Antibody Fv variants against a RelE/ParE family toxin

The target is a type II toxin-antitoxin system RelE/ParE family toxin from Rhizobium rosettiformans.

Target sequence: MTRPLIIHPDAAGELNDLYDYIAEHSGPDRAWGYVSAIKSFLVDLCAYPERGSLRSSAVDGLRIIGFRRRLSIAFVARDGDVLVLGFFYAGRSIDAALLAQRVNLTEGR

Starting Fv, with each chain numbered sequentially: VH: QVQLQQPGAELVKPGASVRLSCKASGYTFTSYFMYWVRQRPGQGLQSIGGIRPKHGQKNFNERFKTKATLTVDKSSSIAYLQLNSLTSEDSAVYYCTRDLQPIPPWNFGYWGQGTLVTVSA VL: DIQMTQTTSSLSASLGDRVTISCRASQDIHHLLNWYQQKPDGTVKLLIYYASFRQSGVSSRFSGSGSGTDYSLTIKNLEQEDIATYFCQQDLSLPMTFGGGTKLEIK

Co-folded model of the target and the binder:
Amino acid sequence: MTRPLIIHPDAAGELNDLYDYIAEHSGPDRAWGYVSAIKSFLVDLCAYPERGSLRSSAVDGLRIIGFRRRLSIAFVARDGDVLVLGFFYAGRSIDAALLAQRVNLTEGR
Amino acid sequence: QVQLQQPGAELVKPGASVRLSCKASGYTFTSYFMYWVRQRPGQGLQSIGGIRPKHGQKNFNERFKTKATLTVDKSSSIAYLQLNSLTSEDSAVYYCTRDLQPIPPWNFGYWGQGTLVTVSA
Amino acid sequence: DIQMTQTTSSLSASLGDRVTISCRASQDIHHLLNWYQQKPDGTVKLLIYYASFRQSGVSSRFSGSGSGTDYSLTIKNLEQEDIATYFCQQDLSLPMTFGGGTKLEIK
Repeated sequence: MTRPLIIHPDAAGELNDLYDYIAEHSGPDRAWGYVSAIKSFLVDLCAYPERGSLRSSAVDGLRIIGFRRRLSIAFVARDGDVLVLGFFYAGRSIDAALLAQRVNLTEGR
Repeated sequence: QVQLQQPGAELVKPGASVRLSCKASGYTFTSYFMYWVRQRPGQGLQSIGGIRPKHGQKNFNERFKTKATLTVDKSSSIAYLQLNSLTSEDSAVYYCTRDLQPIPPWNFGYWGQGTLVTVSA
Repeated sequence: DIQMTQTTSSLSASLGDRVTISCRASQDIHHLLNWYQQKPDGTVKLLIYYASFRQSGVSSRFSGSGSGTDYSLTIKNLEQEDIATYFCQQDLSLPMTFGGGTKLEIK
């Protein structure tokens, strides 16, 4: 059974920024194609969420998985869902403190 | 609550242009793509294109790239679809619709009531 | 362009029935499939996204399923308010495209 996909609001903002970046530099068709492929990849991830590298960090159960060599996707696989915590494009360093803040959101969000 | 308000009808002559409006409220207008969808009488739905108001970024169905122009007025939260060189084939209902979330996948989360455009001599 | 096909253009059913509406894509769309309801007055709303996730405020009588190229929308315990045309739509690639629609009528 596929777990629901949950994208943290700040991670969603990073995807929008990535779309805008690619659209401005390479055109909207390429931006759409790239972000649509990320979307398909995330849906597949929910079916097989034990992929990627498990990280020893402040975020318990944090996994990092690469997408087309330029994008790193940070997520946790929980009993009821897959939570995407961040997108790190073009070799940007994974910010564990940022991800720890995002995983600790209070309920009602 | 998200609301997209469109005028109910426009009557236009062949060869003319028309500018359709979509007044948005209940959300941060600049953060979401606004899309336009056409439905000819008795036919299905056809996407025209979308615009994200923050930077004016657009995506178009190539079929409409010369027929249609997408613009926004950020200060009044209005999106516009301008249709040029109208013919009877452009008679249709035109919907504005907002993305469900600011992120992919892009789906049509909230819809206006549609504007009926009638092109007749 | 990815073509979306709803082979049944019109469907009649009785109150309380279970109905299933089919949609086929011209290529694998990886669950990137949405369902919309268009009421007779022209009002349109999103029902299902990601092939199977119900939009907030949509009755649990609606459910979506499918994978690859074949998808379906199921309406159980059919009610008068369900009289509408139902469209599928893919959002894998530009242009985003719709099926031709399936008009549901109550006997």

All structures and outcomes described here were computed, and none was measured experimentally.

1. Heavy Arg52Leu + light Leu92Val + light Leu94Ala ranked lower than the starting baseline. Heavy Arg52, in CDR-H2, had formed a salt bridge with target Asp20, which leucine cannot do. In CDR-L3, light Leu92 had made a backbone hydrogen bond to target Ser36, and light Leu94 had rested against target Trp32. None of the replacements held a steady contact, and gains elsewhere apparently did not compensate.

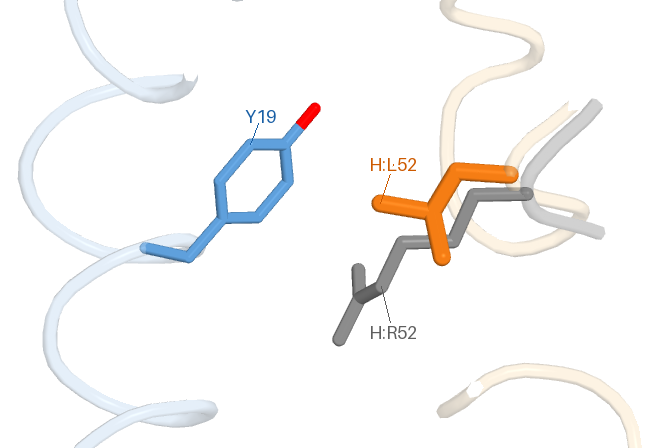
Heavy Arg52Leu near target Tyr19, with the old binder laid onto the new pose; in the close-ups, old side chains are gray, new ones orange and target residues blue. Only one of the repeated predictions is pictured each time, with dashes for its possible hydrogen bonds; the discussion ignores those that don't recur across predictions.

2. Heavy Gln57Glu + heavy Trp106Arg + light Leu94Lys was predicted to destabilize the complex. Heavy Gln57 had lain against target Ala23, whereas glutamate put a negative charge near target Asp20, a plausible source of repulsion. In CDR-H3, heavy Arg106 kept tryptophan's contact with target Trp32 but lost Val35. Light Lys94 stayed against target Trp32 and gained a salt bridge to Asp29, so a useful edit may have been masked.

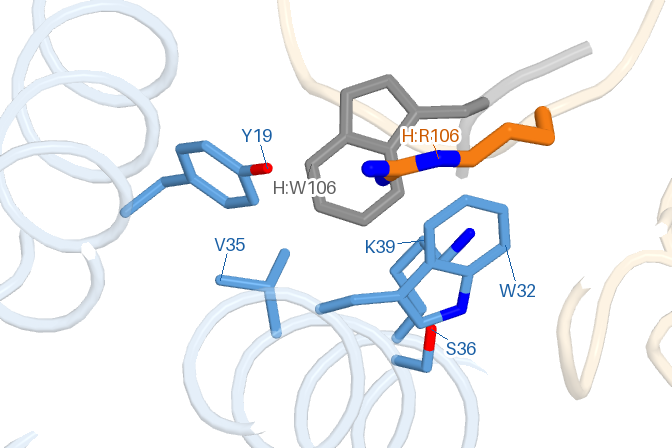
Heavy Trp106Arg with target Tyr19, Trp32, Val35, Ser36 and Lys39.

3. Heavy Pro104Met + light His30Ile + light Asp91Asn was predicted to be neutral. The pose shifted, and heavy Met104 added target Val35 to proline's contacts with Leu15 and Lys39. In CDR-L1, light His30 had only grazed the target, while isoleucine met target Thr2, Leu5 and Val43. Light Asn91, however, traded a salt bridge with target Lys39 for a backbone hydrogen bond, and several other contacts disappeared. Gains and losses seemed to cancel.

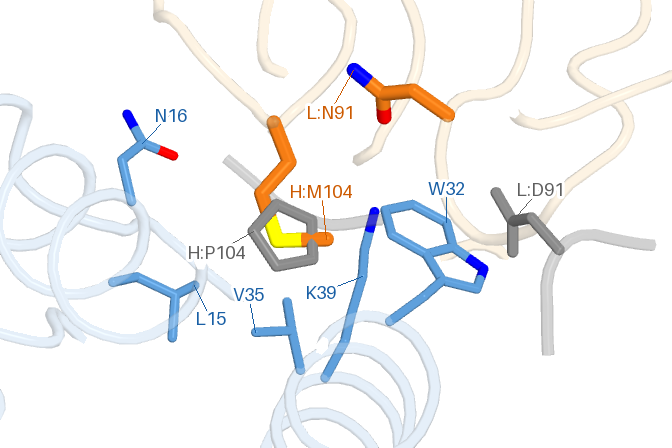
Heavy Pro104Met and light Asp91Asn with target Leu15, Asn16, Trp32, Val35 and Lys39.

4. Heavy Ile103Val + light Leu32Glu + light Met96Val was computed to be unfavorable. Heavy Ile103 had covered target Ala12, Leu15 and Asn16, light Leu32 had leaned on target Lys39, and light Met96 on target Trp32. The variant could not be placed reliably, so no new contacts explained the result. Glutamate near a lysine may look attractive, but a charge is costly to bury unless it pairs well.

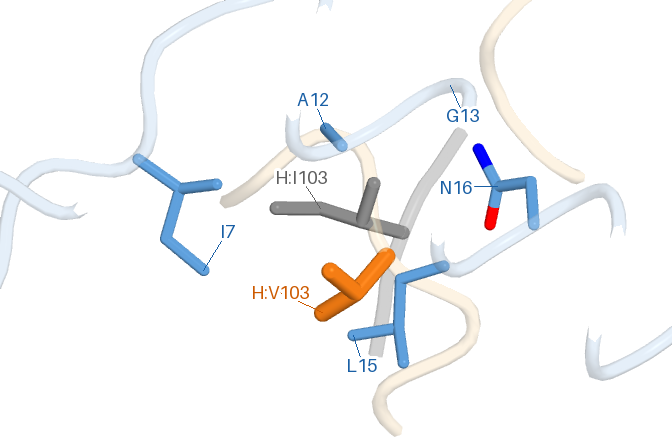
Heavy Ile103Val with target Ile7, Ala12, Gly13, Leu15 and Asn16.

5. Heavy Tyr35Ile + heavy Trp106Leu ranked level with the baseline. Heavy position 35, in CDR-H1, lost its faint contact with target Trp32. Heavy Leu106 only brushed target Trp32, where tryptophan had packed against both it and Val35. Neither aromatic ring appeared essential in this pose.

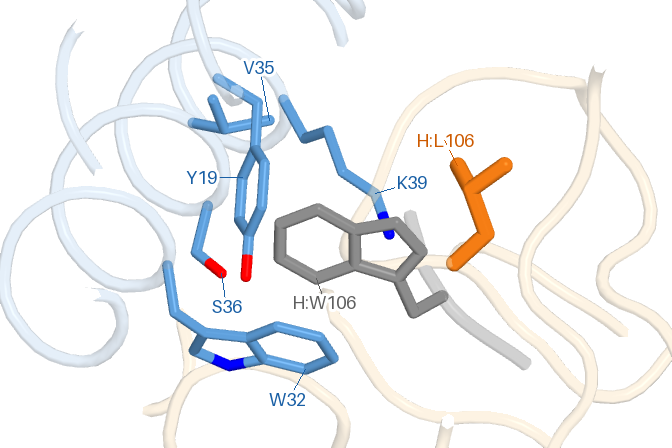
Heavy Trp106Leu with target Tyr19, Trp32, Val35, Ser36 and Lys39.

6. Heavy Gln57Arg + heavy Trp106Gln + light His31Val made no appreciable difference to the ranking. Heavy Arg57 formed salt bridges with target Asp20 and Glu24, complementing that acidic patch, and light Val31 reached target Val43, where histidine had held no steady contact. These gains may have been offset, as heavy Gln106 scarcely touched target Trp32 and light Asp91 lost its salt bridge to target Lys39.

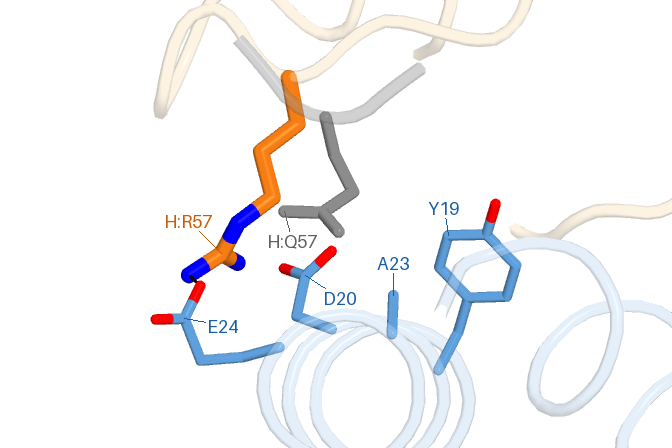
Heavy Gln57Arg with target Tyr19, Asp20, Ala23 and Glu24.

7. Heavy Tyr35Leu + heavy Ile103Leu + light Leu32Lys was inferior by the score. The pose became uncertain, leaving no contacts to compare. Light Lys32 would bring a positive charge to where leucine had met target Lys39, although the two heavy edits could not be excluded as causes.

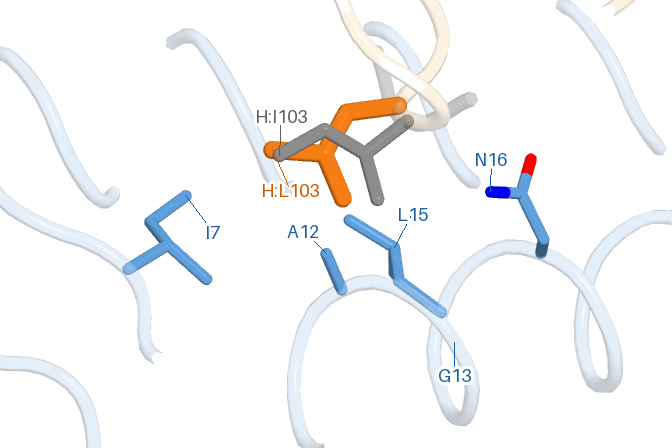
Heavy Ile103Leu with target Ile7, Ala12, Gly13, Leu15 and Asn16.

8. For heavy Ile103Leu + light Asp91Ser, the predicted effect was neutral. Heavy Leu103 kept target Leu15 and exchanged Ala12 and Asn16 for Ile7, a similarly hydrophobic fit. Light Ser91 gave up the salt bridge to target Lys39 and only skimmed Trp32 and Ser36. That bridge seemed dispensable here, and heavy Leu103 now looked an unlikely sole cause of variant 7's decline.

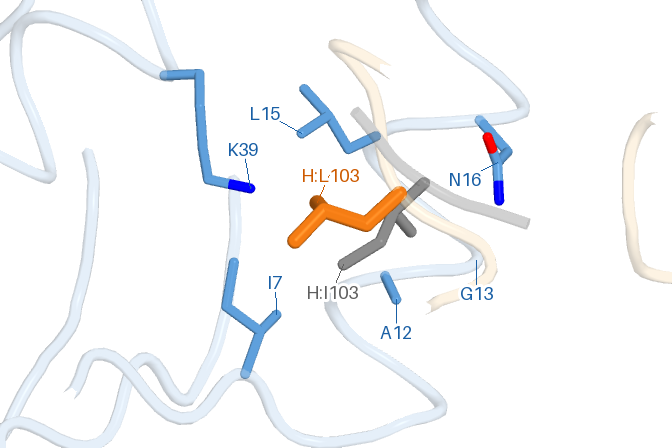
Heavy Ile103Leu with target Ile7, Ala12, Gly13, Leu15, Asn16 and Lys39.

9. Heavy Ile103Val + heavy Trp106Tyr + light Leu94Ser ranked about the same as the baseline. Heavy Val103 retained all of isoleucine's partners, which turned suspicion in variant 4 toward its light edits. Heavy Tyr106 left target Trp32 and lay along Val35, Ser36 and Lys39, while light Ser94 still touched target Trp32. Coverage of the target helices seemed rearranged rather than improved.

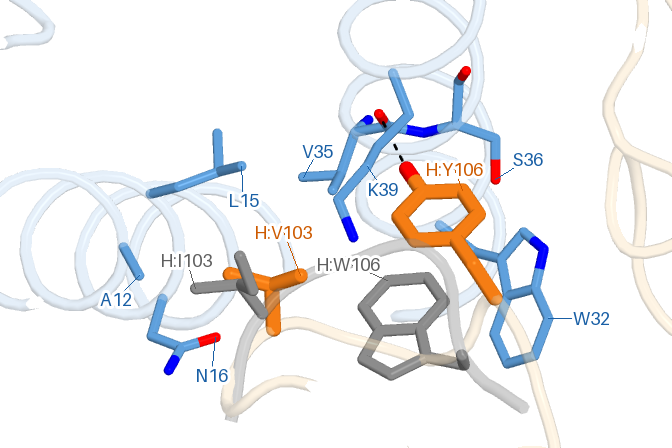
Heavy Trp106Tyr and heavy Ile103Val with target Ala12, Leu15, Asn16, Trp32, Val35, Ser36 and Lys39.

10. Heavy Arg52His + light Tyr50Phe + light Leu94Ile was predicted to be deleterious. No dependable pose emerged, so the cause remained open. Histidine, short and mostly uncharged, would poorly replace heavy Arg52 opposite target Asp20. The light edits removed a hydroxyl from the CDR-L2 ring lying against target Lys39 and Val43, and moved a side-chain branch beside target Trp32.

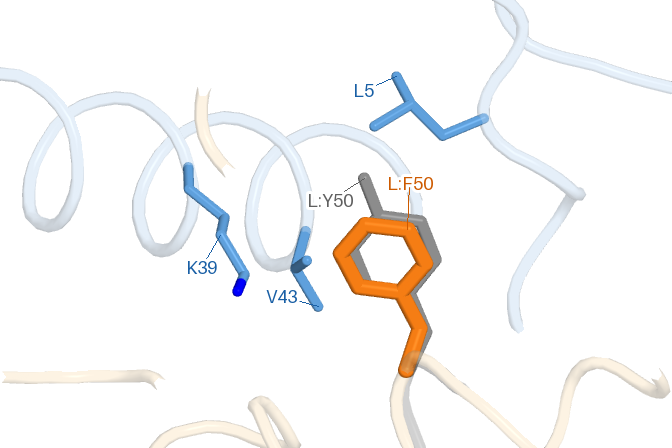
Light Tyr50Phe with target Leu5, Lys39 and Val43, the variant laid onto the earlier design's pose.

11. Light His31Tyr + light Leu92Tyr + light Leu94Lys was predicted to stabilize the complex and became the baseline. Light Tyr31 reached target Val43, which histidine had not held. Light Tyr92 kept the backbone hydrogen bond to target Ser36 and added one to Trp32. As in variant 2, light Lys94 contacted target Trp32 while bridging to Asp29. Lysine suits such a site because its hydrocarbon stem can lie on a ring while its tip meets an acid, though no edit could be credited alone.

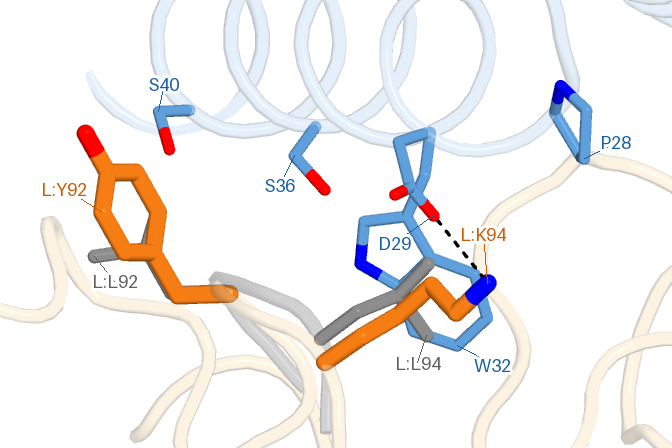
Light Leu94Lys and light Leu92Tyr with target Pro28, Asp29, Trp32, Ser36 and Ser40.

12. Light His30Ser + light Asp91Glu ranked higher still, and both edits were carried forward. Light Ser30 preserved a backbone hydrogen bond to target Ser40 that histidine had made in the baseline. Light Glu91 kept the salt bridge to target Lys39 and added a backbone hydrogen bond to Trp32. Glutamate's extra methylene may have let the loop satisfy both partners.

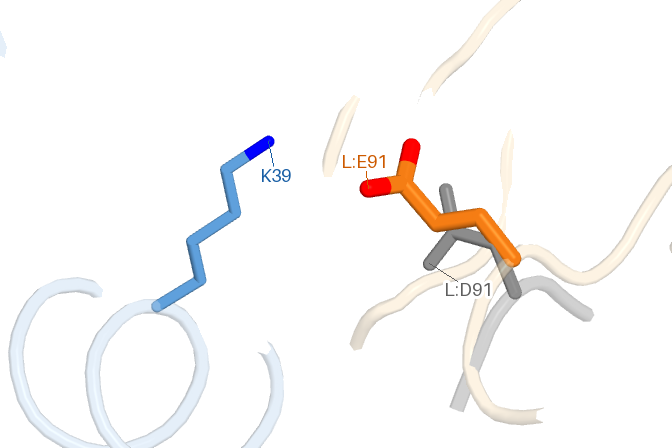
Light Asp91Glu with target Lys39.

13. Heavy Trp106Asn + light Leu32Tyr + light Lys94His was computed to be strongly unfavorable. The variant had no trustworthy pose. In the baseline, heavy Trp106 had contacted target Tyr19 and Trp32, and light Leu32 had fitted against target Ser36 and Lys39, where a ring might be too bulky. Light His94 would probably also forfeit the salt bridge to target Asp29.

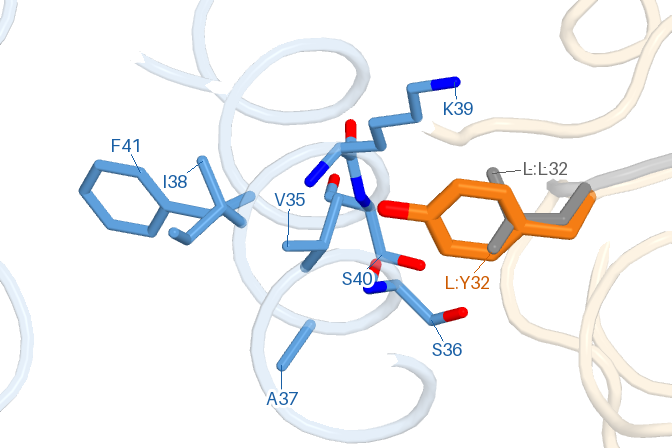
Light Leu32Tyr with target Val35 through Phe41, the variant laid onto the earlier design's pose.

14. Heavy Ile103Leu + heavy Trp106Gln was neither superior nor inferior by the score. Heavy Leu103 kept target Ala12 and Leu15 and swapped Ile7 for Lys39. Heavy Gln106 lost target Tyr19 and only grazed Trp32 and Lys39. This tolerance suggested that losing the tryptophan did not by itself explain variant 13.

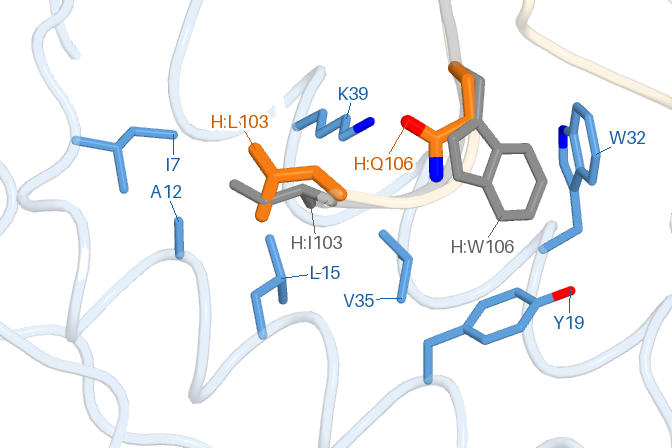
Heavy Ile103Leu and heavy Trp106Gln with target Ile7, Ala12, Leu15, Tyr19, Trp32, Val35 and Lys39.

15. Light Leu32Phe + light Phe53Tyr + light Glu91Val ranked far lower. Without a reliable pose, any explanation was tentative. Light Phe53 had occupied a largely nonpolar patch of target Pro4, Leu5, Val43 and Cys46, which might not suit a hydroxyl. Light Val91 could not form a salt bridge with target Lys39, and light Leu32 had again been replaced, as in three earlier variants that lost their poses.

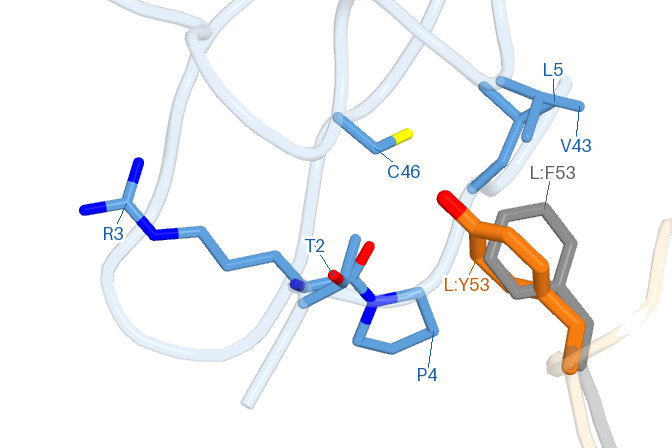
Light Phe53Tyr with target Thr2, Arg3, Pro4, Leu5, Val43 and Cys46, the variant laid onto the earlier design's pose.

16. Heavy Gln101Phe + heavy Gly109Asp + light Gln55Pro was predicted to be beneficial and became the baseline. Heavy Gln101 had just brushed target Ile7, but in a shifted pose phenylalanine nestled among target Leu15, Asn16, Tyr19, Val35 and Lys39. Heavy Pro102 gained contacts with target Leu15 and Asn16, while heavy Ile103 lost target Ala12 and Leu15. Burying the ring between the helices was a plausible source of the gain. The other two positions made no steady target contact before or after, but could have influenced loop shape.

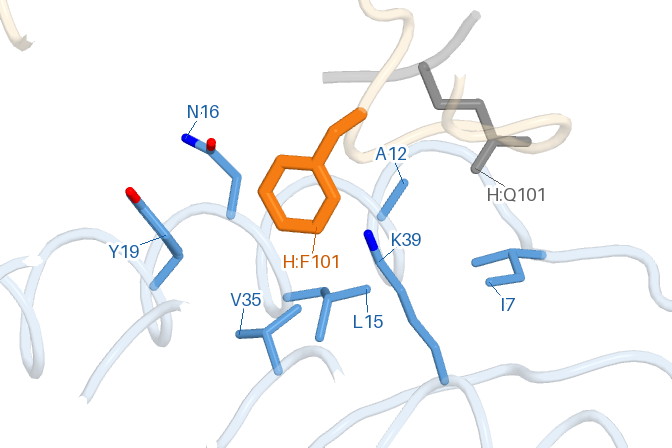
Heavy Gln101Phe with target Ile7, Ala12, Leu15, Asn16, Tyr19, Val35 and Lys39.

The best design combined the edits of variants 11, 12 and 16. It ranked far higher than the start and had a confidently predicted interface.

Final sequence: VH: QVQLQQPGAELVKPGASVRLSCKASGYTFTSYFMYWVRQRPGQGLQSIGGIRPKHGQKNFNERFKTKATLTVDKSSSIAYLQLNSLTSEDSAVYYCTRDLFPIPPWNFDYWGQGTLVTVSA VL: DIQMTQTTSSLSASLGDRVTISCRASQDISYLLNWYQQKPDGTVKLLIYYASFRPSGVSSRFSGSGSGTDYSLTIKNLEQEDIATYFCQQEYSKPMTFGGGTKLEIK

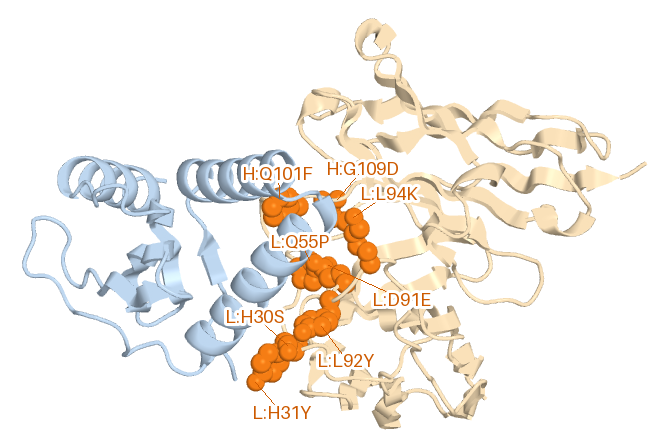
The whole final complex, with the target pale blue, the binder pale orange and side chains that differ from the start as orange spheres.

The predictions favor hydrophobic coverage of the target's helices, supported by complementary charges. The final model placed an aromatic ring, heavy Phe101, among target Leu15, Tyr19 and Val35. Light Tyr31, Tyr50 and Phe53 gathered around target Val43, while heavy Trp106 now met target Leu5, Ile7, Lys39 and Leu42. Target Trp32 took packing from light Lys94 and Met96, and backbone hydrogen bonds from light Glu91 and Tyr92. The favored charge pairs were heavy Arg52 with target Asp20, light Lys94 with target Asp29, and light Glu91 with target Lys39, although the bridge from light position 91 was dispensable in some earlier variants.

The predictions argue against removing heavy Arg52, placing an acid at heavy 57 near target Asp20, or replacing light Leu32 with a charged or aromatic side chain. Each caution rests on variants with several edits. Heavy 103 tolerated other aliphatic residues and heavy 106 a wider range, but only before the last pose shift, so that freedom may not carry over to the final design.